# Redesigning a nanobody against a bacterial peptidyl-prolyl isomerase

The target is a bacterial peptidyl-prolyl cis-trans isomerase, an enzyme that interconverts the cis and trans forms of peptide bonds preceding proline. The binder, a nanobody of 118 residues, sits at a largely hydrophobic site that also includes several charged side chains.

Target sequence: MYKFLVIILIALSFAACKKEEKAQKQEVTPAKPAQLKEIQIPDNVMTTDSGLQYIVLEEGNGVQPQKGQEVSAHYTGMLMSGKKFDSSYDRNEPIVFHVGVGEMIPGFDEGVFTMKTGEKRRLFIPSNLAYGEGGIPGVIPPNATLVFDVELVAVKQ

Starting nanobody: QVQLVESGGGLVQAGGSLRLSCAASRSSLRIVTMGWYRQAPGKQRELVADILGESSTNYADSVKGRFTIARDNAKNTAYLQMNSLKPEDTAVYYCNAVLALSPQPNLWGQGTQVTVSS

This is the structural model for those sequences.
């Protein structure tokens, strides 16, 4: 007798939880004001042996550069706060450099070196692959992780 | 290879004004930030003002409301308007530029003397 009453009570409790959960998913939240949004490193981030992290935003179908080749890339550089500190798009001119030979900060150099022409990536560059404990006063805080959206535009053969 | 050239320093009476200029020697540089530091005799070099991009400015507390930094990105030139000058502003003023993505990001000028007499 008492075992059947307990089973019925559990079943009713379970149904109420499902109804409440579905109602919560349909609730409308207020629109958030437009502001600078803090950047989060996603759970599916790729991590290289150096500690460079990245996600592929758009796959490329071209060539991958060889060490020392001249490349052109578009980029937008941001702090983890979302504050932009530089962008090649603001100048309508890609950056041109020789990849894999230390012309750029290590994380940016590695990131571009492993891309294919036409690829877009978001790089998360830990401070040891960027500007370290010193940062750049007024621009890059000490120990800052940098975020770069990068497009590899061309590899010069 | 890239040089920063300061100008506009000199001798001025307290309460006076000066305008410093700093020009990069090449126009193709990817300069993120331009700014001014100063060093008085026997003191450490200190930030005076800098500007990120076109309009994101930062000032030392000692110069707020008296100094204004501006930048002409087409000329790779920064300007420091110094008003209501005090004897305590006497120093060598150094231009600084931060280069995009460079492992050695800081470029420095040779400095220009500002002397404020009482």

Numbering runs sequentially along each chain, without an antibody numbering scheme. The site includes a nonpolar cluster (target Y75, M104, I105, F108 and F148), a group of loop residues (Y131, I136, V139 and I140), and a more polar stretch from F85 to V96. In the starting nanobody, L101 of CDR3 occupies the cluster, P105 lies against target Y131 and I136, and R30 of CDR1 forms a salt bridge with target E93.

All complexes described here are computer models, so every binding outcome is a prediction rather than a measurement. Each mutant is compared with the parent sequence, meaning the best design up to that point.

## P103Y

With P103Y in CDR3, computed binding goes up sharply. The proline rests against target E103 and M104. The tyrosine contacts M104, I105 and P106, and its backbone hydrogen-bonds to that of E103. Proline has no amide hydrogen and restricts the chain, so the benefit may owe more to removing it than to adding an aromatic ring.

The whole nanobody also shifts: its S28 gains contacts with target R91, I95 and V96, while its R30 loses the salt bridge to E93 but escapes the nearby positive charge of R91. This mutant becomes the parent sequence.

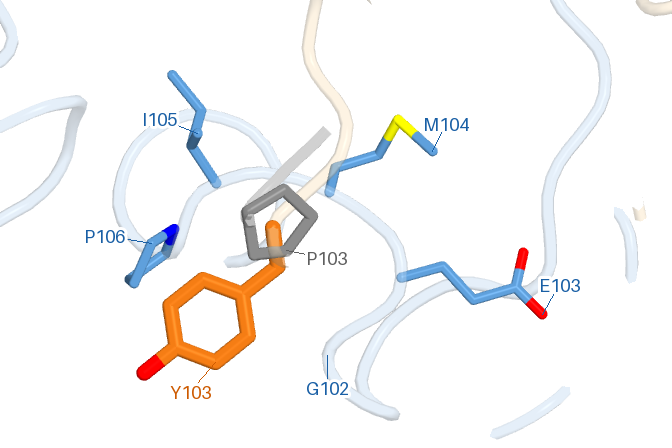
P103Y beside target G102 to P106, with the old side chain in gray, the new one in orange and target residues in blue. Dashes in these pictures mark polar contacts in a single prediction; some don't hold up in repeat predictions, and the text doesn't count them.

## S28T and S102R

The mutant carrying S28T and S102R is predicted to bind more tightly. In CDR1, threonine keeps the serine's hydrogen bonds with target R91 and V96 and its contact with I95, and the slightly larger side chain also reaches E93. In CDR3, S102 only grazes the target, whereas R102 hydrogen-bonds through its backbone to target Y131. Either replacement could account for the gain, and both are carried forward.

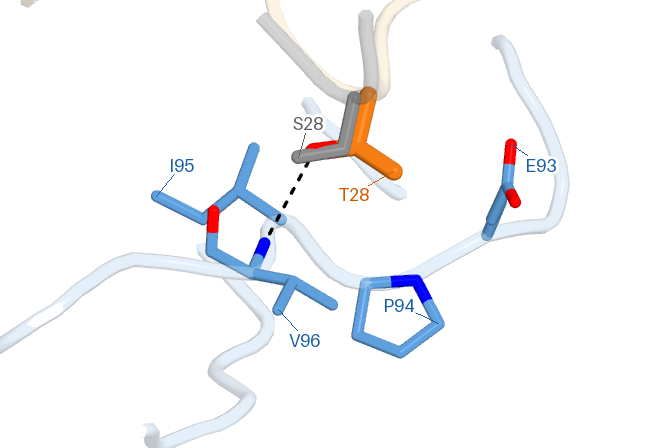
S28T with target E93, P94, I95 and V96.

## R30E and L101Y

Combining R30E with L101Y sends computed binding far down. In the parent sequence, R30 hydrogen-bonds to the backbone of target F85 and lies against D86, while L101 sits in the nonpolar cluster. The mutant cannot be placed reliably on the target, so its contacts are unknown. Glutamate may be repelled by D86, or tyrosine may be too large and polar for the cluster. Neither is kept.

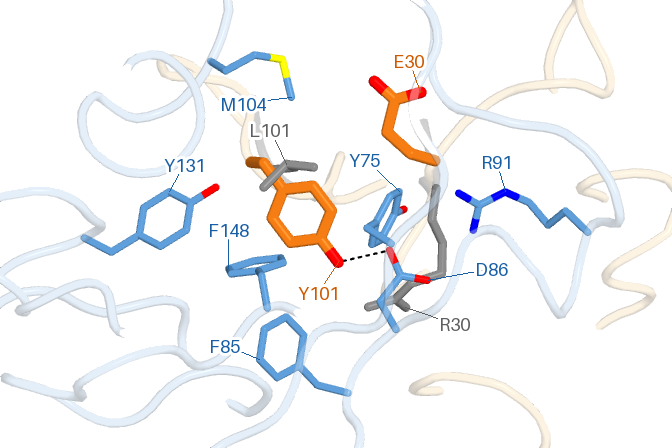
L101Y and R30E with target Y75, F85, D86, R91, M104, Y131 and F148.

## L52M and Y103R

L52M and Y103R leave computed binding about the same. In CDR2, methionine meets target G138 just as leucine does. R103 trades the tyrosine's contacts with target I105 and P106 for one with G102, but retains M104 and the backbone bond to E103. This suggests that the backbone matters more here than the ring. The parent sequence stands.

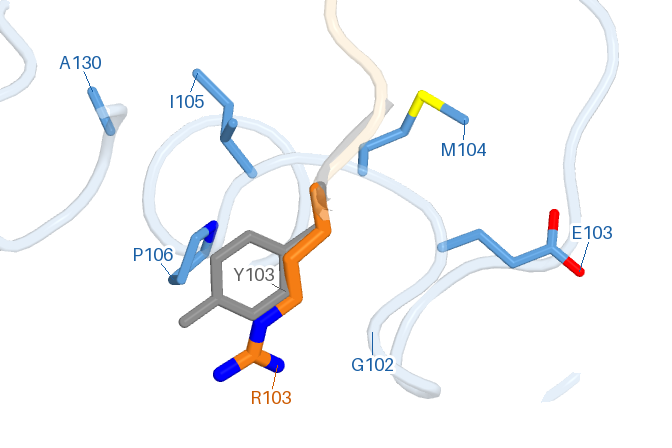
Y103R with target G102 to P106 and A130.

## L52M and Y103N

Pairing L52M with Y103N makes little difference to predicted binding. M52 again touches target G138. Asparagine gives up target P106, adds a hydrogen bond to the backbone of G102, and preserves the bond to E103. A small polar residue thus appears to serve about as well as an aromatic one. The pair is not adopted.

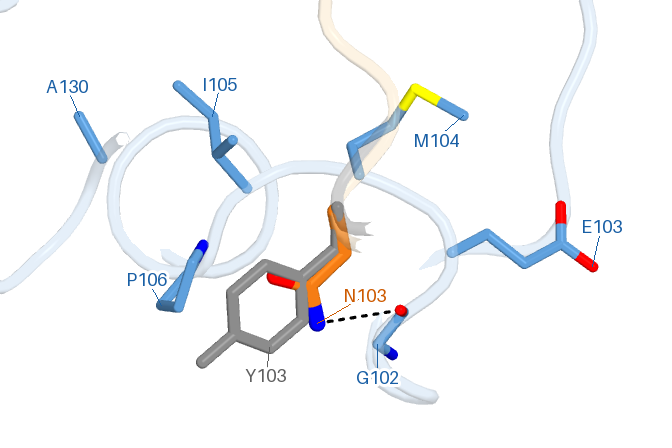
Y103N with target G102 to P106 and A130.

## L99V and A100L

With L99V and A100L in CDR3, computed binding goes up. Position 99 only brushes target Y131, before and after. A100 hardly reaches the target, but L100 extends to D86, I136 and V139. Covering the nonpolar I136 and V139 with leucine is the likelier source of the gain, although the replacements are not tested separately. Both enter the parent sequence.

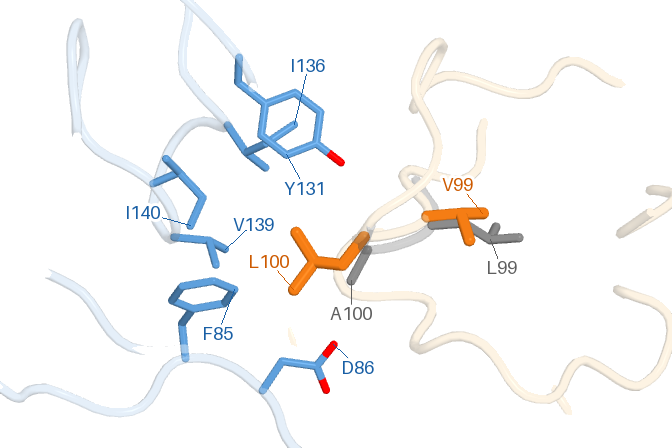
A100L and L99V with target F85, D86, Y131, I136, V139 and I140.

## L101I and R102K

The mutant with L101I and R102K is predicted to bind about as tightly as its parent. Isoleucine loses the packing against target I105 but keeps the rest of the cluster and the backbone bonds to I105 and Y131. Lysine makes the same backbone bond to Y131 as arginine. These conservative replacements preserve the local chemistry, and the parent sequence is retained.

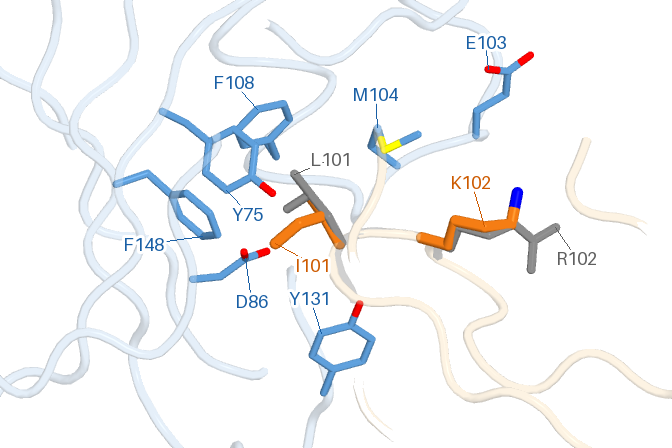
L101I and R102K with target Y75, D86, E103, M104, F108, Y131 and F148.

## V99F and R102I

After V99F and R102I, the nanobody is predicted to bind more weakly. Despite its size, F99 makes no more than the valine's glancing contact with target Y131. I102 leans on target M104 but lacks the backbone bond to Y131. Elsewhere, binder R26 loses a salt bridge with target E93, and binder Y103 loses contact with I105. The added bulk or branching may alter how CDR3 sits, and the pair is discarded.

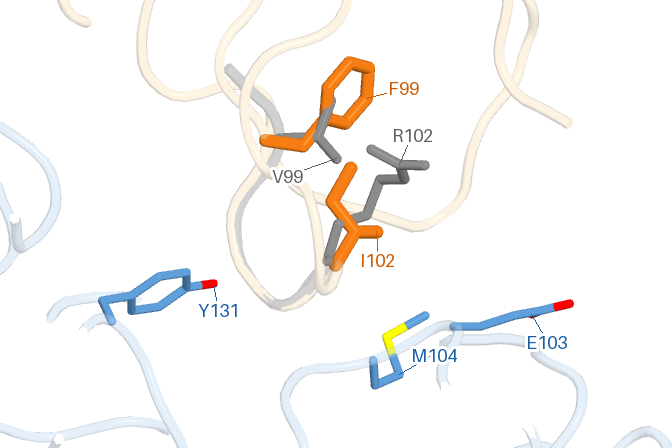
R102I and V99F with target E103, M104 and Y131.

## Y103N

On its own, Y103N leaves computed binding essentially unchanged. Tyrosine in this parent contacts target I105 and P106, whereas asparagine contacts M104 and I105 and hydrogen-bonds to the G102 backbone. Both make the backbone bond to E103. This single replacement is direct evidence that the ring is dispensable in the model, though the parent sequence keeps it.

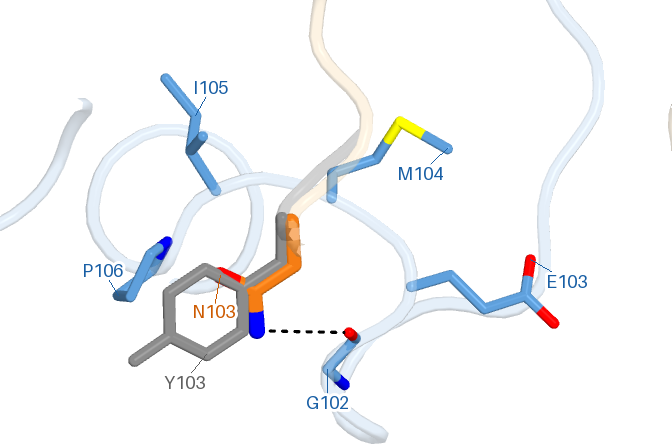
Y103N with target G102, E103, M104, I105 and P106.

## R30N and R102V

Predicted binding holds steady with R30N and R102V. N30 hydrogen-bonds to target D86 in place of the arginine's bond to the F85 backbone. V102 touches target M104 and keeps the backbone bond to Y131, while binder Y103 loses contact with I105. Neither position seems to need a positive charge, and branching at 102 is not sufficient to explain the earlier decline with isoleucine. The parent sequence stays the same.

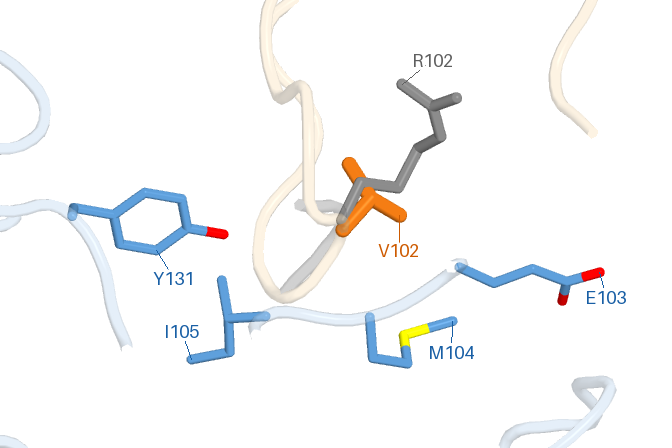
R102V with target E103, M104, I105 and Y131.

## S56I and Y103N

S56I together with Y103N produces no appreciable change in computed binding. Position 56, in CDR2, makes no lasting contact with the target as either residue, so the added hydrophobic surface apparently finds no partner. N103 repeats its hydrogen bonds to target G102 and E103. Neither replacement is carried forward.

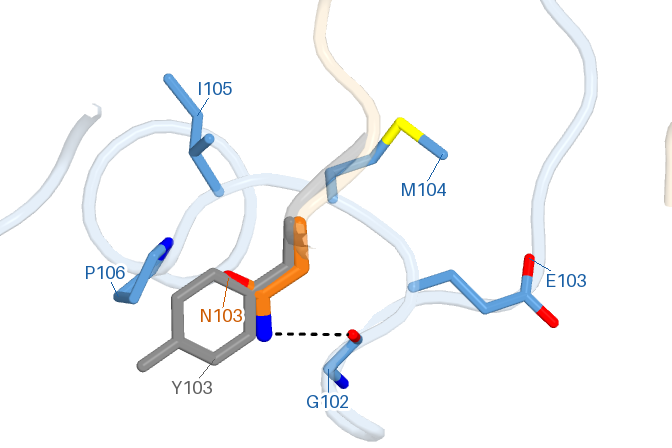
Y103N beside the target segment from G102 to P106.

## R26H and L100Y

The mutant bearing R26H and L100Y is predicted to bind much more weakly. Histidine, shorter and mostly uncharged, loses the arginine's salt bridge with target E93. Y100 keeps the leucine's partners, adds target F85 and I140, and hydrogen-bonds to the F85 backbone. Around it, binder V32 loses target V139, binder L101 loses M104, and binder L52 moves from G138 to V139.

The lost salt bridge, crowding by the tyrosine, or both may be responsible. Extra contacts at one residue need not improve the whole interface, and the mutant is set aside.

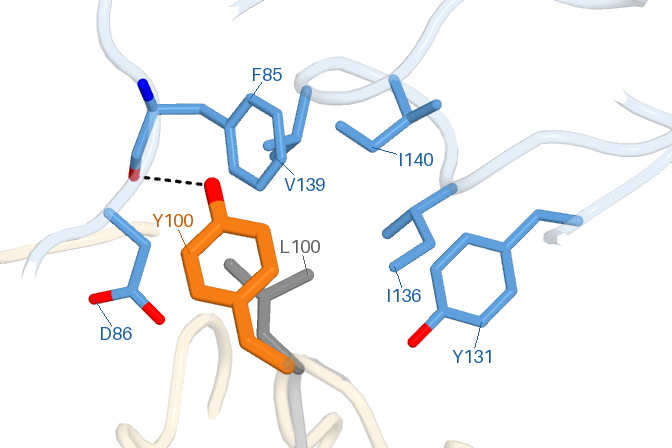
L100Y with target F85, D86, Y131, I136, V139 and I140.

## L29F and R30G

With L29F and R30G in CDR1, computed binding goes down steeply. F29 retains the leucine's contacts with target I95 and M104 and adds V96. G30 loses the arginine's hold on F85 and D86 and only skims R91, and binder Y103 loses I105. Glycine may loosen the loop as well as remove contacts, or phenylalanine may fit poorly. The parent sequence is kept.

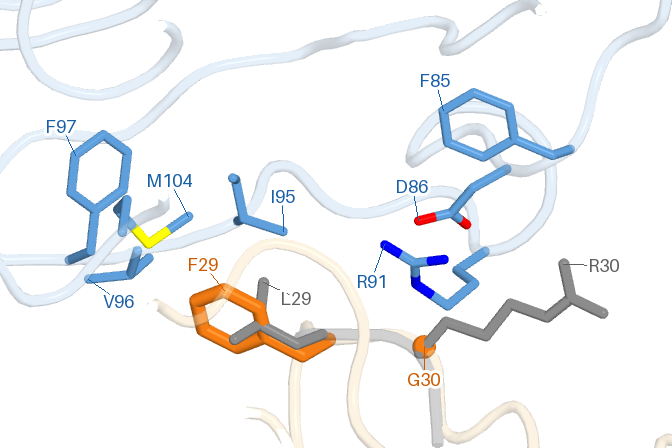
L29F and R30G with target F85, D86, R91, I95, V96, F97 and M104.

## L101M and Y103F

L101M and Y103F give about the same predicted binding as the parent. Methionine gives up packing against target M104 and I105 but still meets the aromatic Y75, F108 and F148, with its backbone bonds intact. F103 loses I105 and retains P106 and the bond to E103. The cluster appears to accept differently shaped nonpolar chains of similar size. The parent sequence is unchanged.

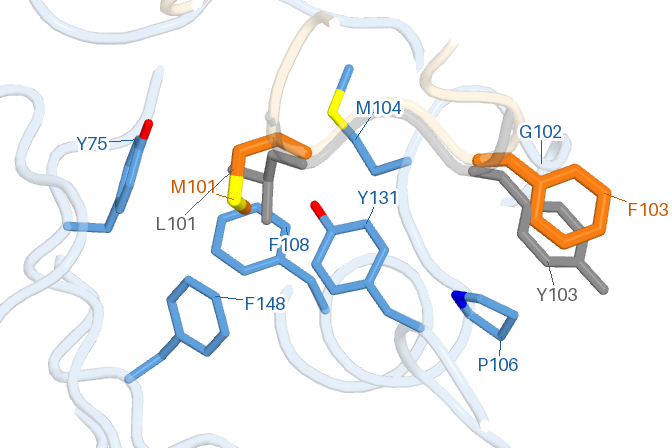
L101M and Y103F with target Y75, G102, M104, P106, F108, Y131 and F148.

## R30T

R30T has little effect on computed binding. Threonine exchanges the arginine's bond to the target F85 backbone for hydrogen bonds to D86 and R91. A short polar side chain therefore seems sufficient here, but it offers no clear advantage and is not adopted.

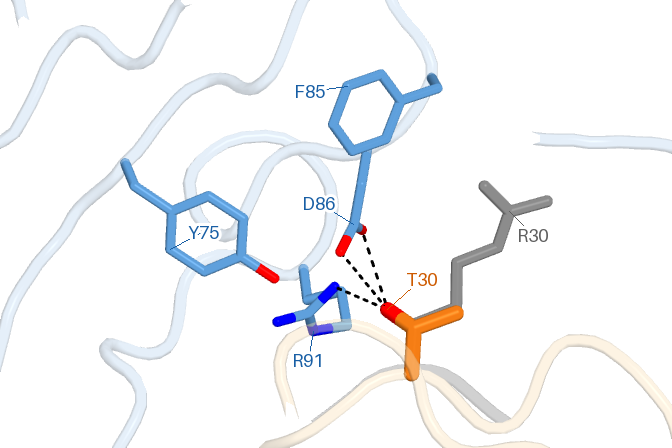
R30T with target Y75, F85, D86 and R91.

## The design with S28T, L99V, A100L, S102R and P103Y

The best design carries these five replacements. It has a confidently modeled interface and is predicted to bind far more tightly than the starting nanobody.

Final sequence: QVQLVESGGGLVQAGGSLRLSCAASRSTLRIVTMGWYRQAPGKQRELVADILGESSTNYADSVKGRFTIARDNAKNTAYLQMNSLKPEDTAVYYCNAVVLLRYQPNLWGQGTQVTVSS

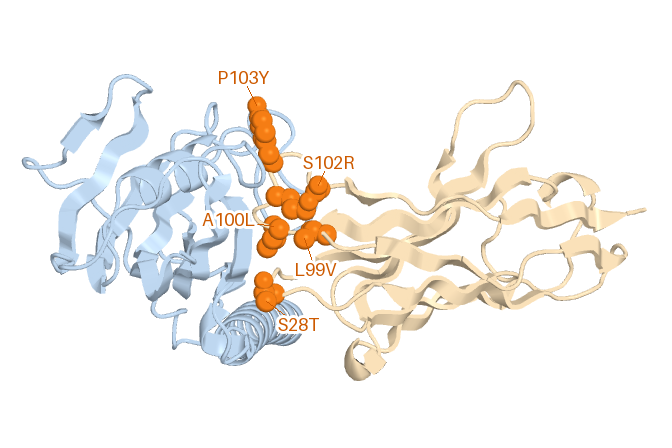
The whole final complex, with the target in pale blue, the binder in pale orange and side chains that differ from the start as orange spheres.

The predictions favor an interface centered on CDR3. Binder position 101 suits a medium-sized nonpolar residue (leucine, isoleucine or methionine) against target Y75, F108 and F148, with leucine at 100 covering I136 and V139. Positions 102 and 103 accept varied side chains as long as their backbones bond to target Y131 and E103, which argues against proline at 103. In CDR1, the favored arrangement has R26 paired with target E93, T28 and L29 against I95, and a hydrogen-bonding residue such as arginine, asparagine or threonine at 30.

The predictions disfavor the mutants that put an aromatic ring at binder position 29, 99, 100 or 101. Each also carries a second suspect (R30G, R102I, R26H and R30E, respectively), so both members of each pair are best avoided until tested alone.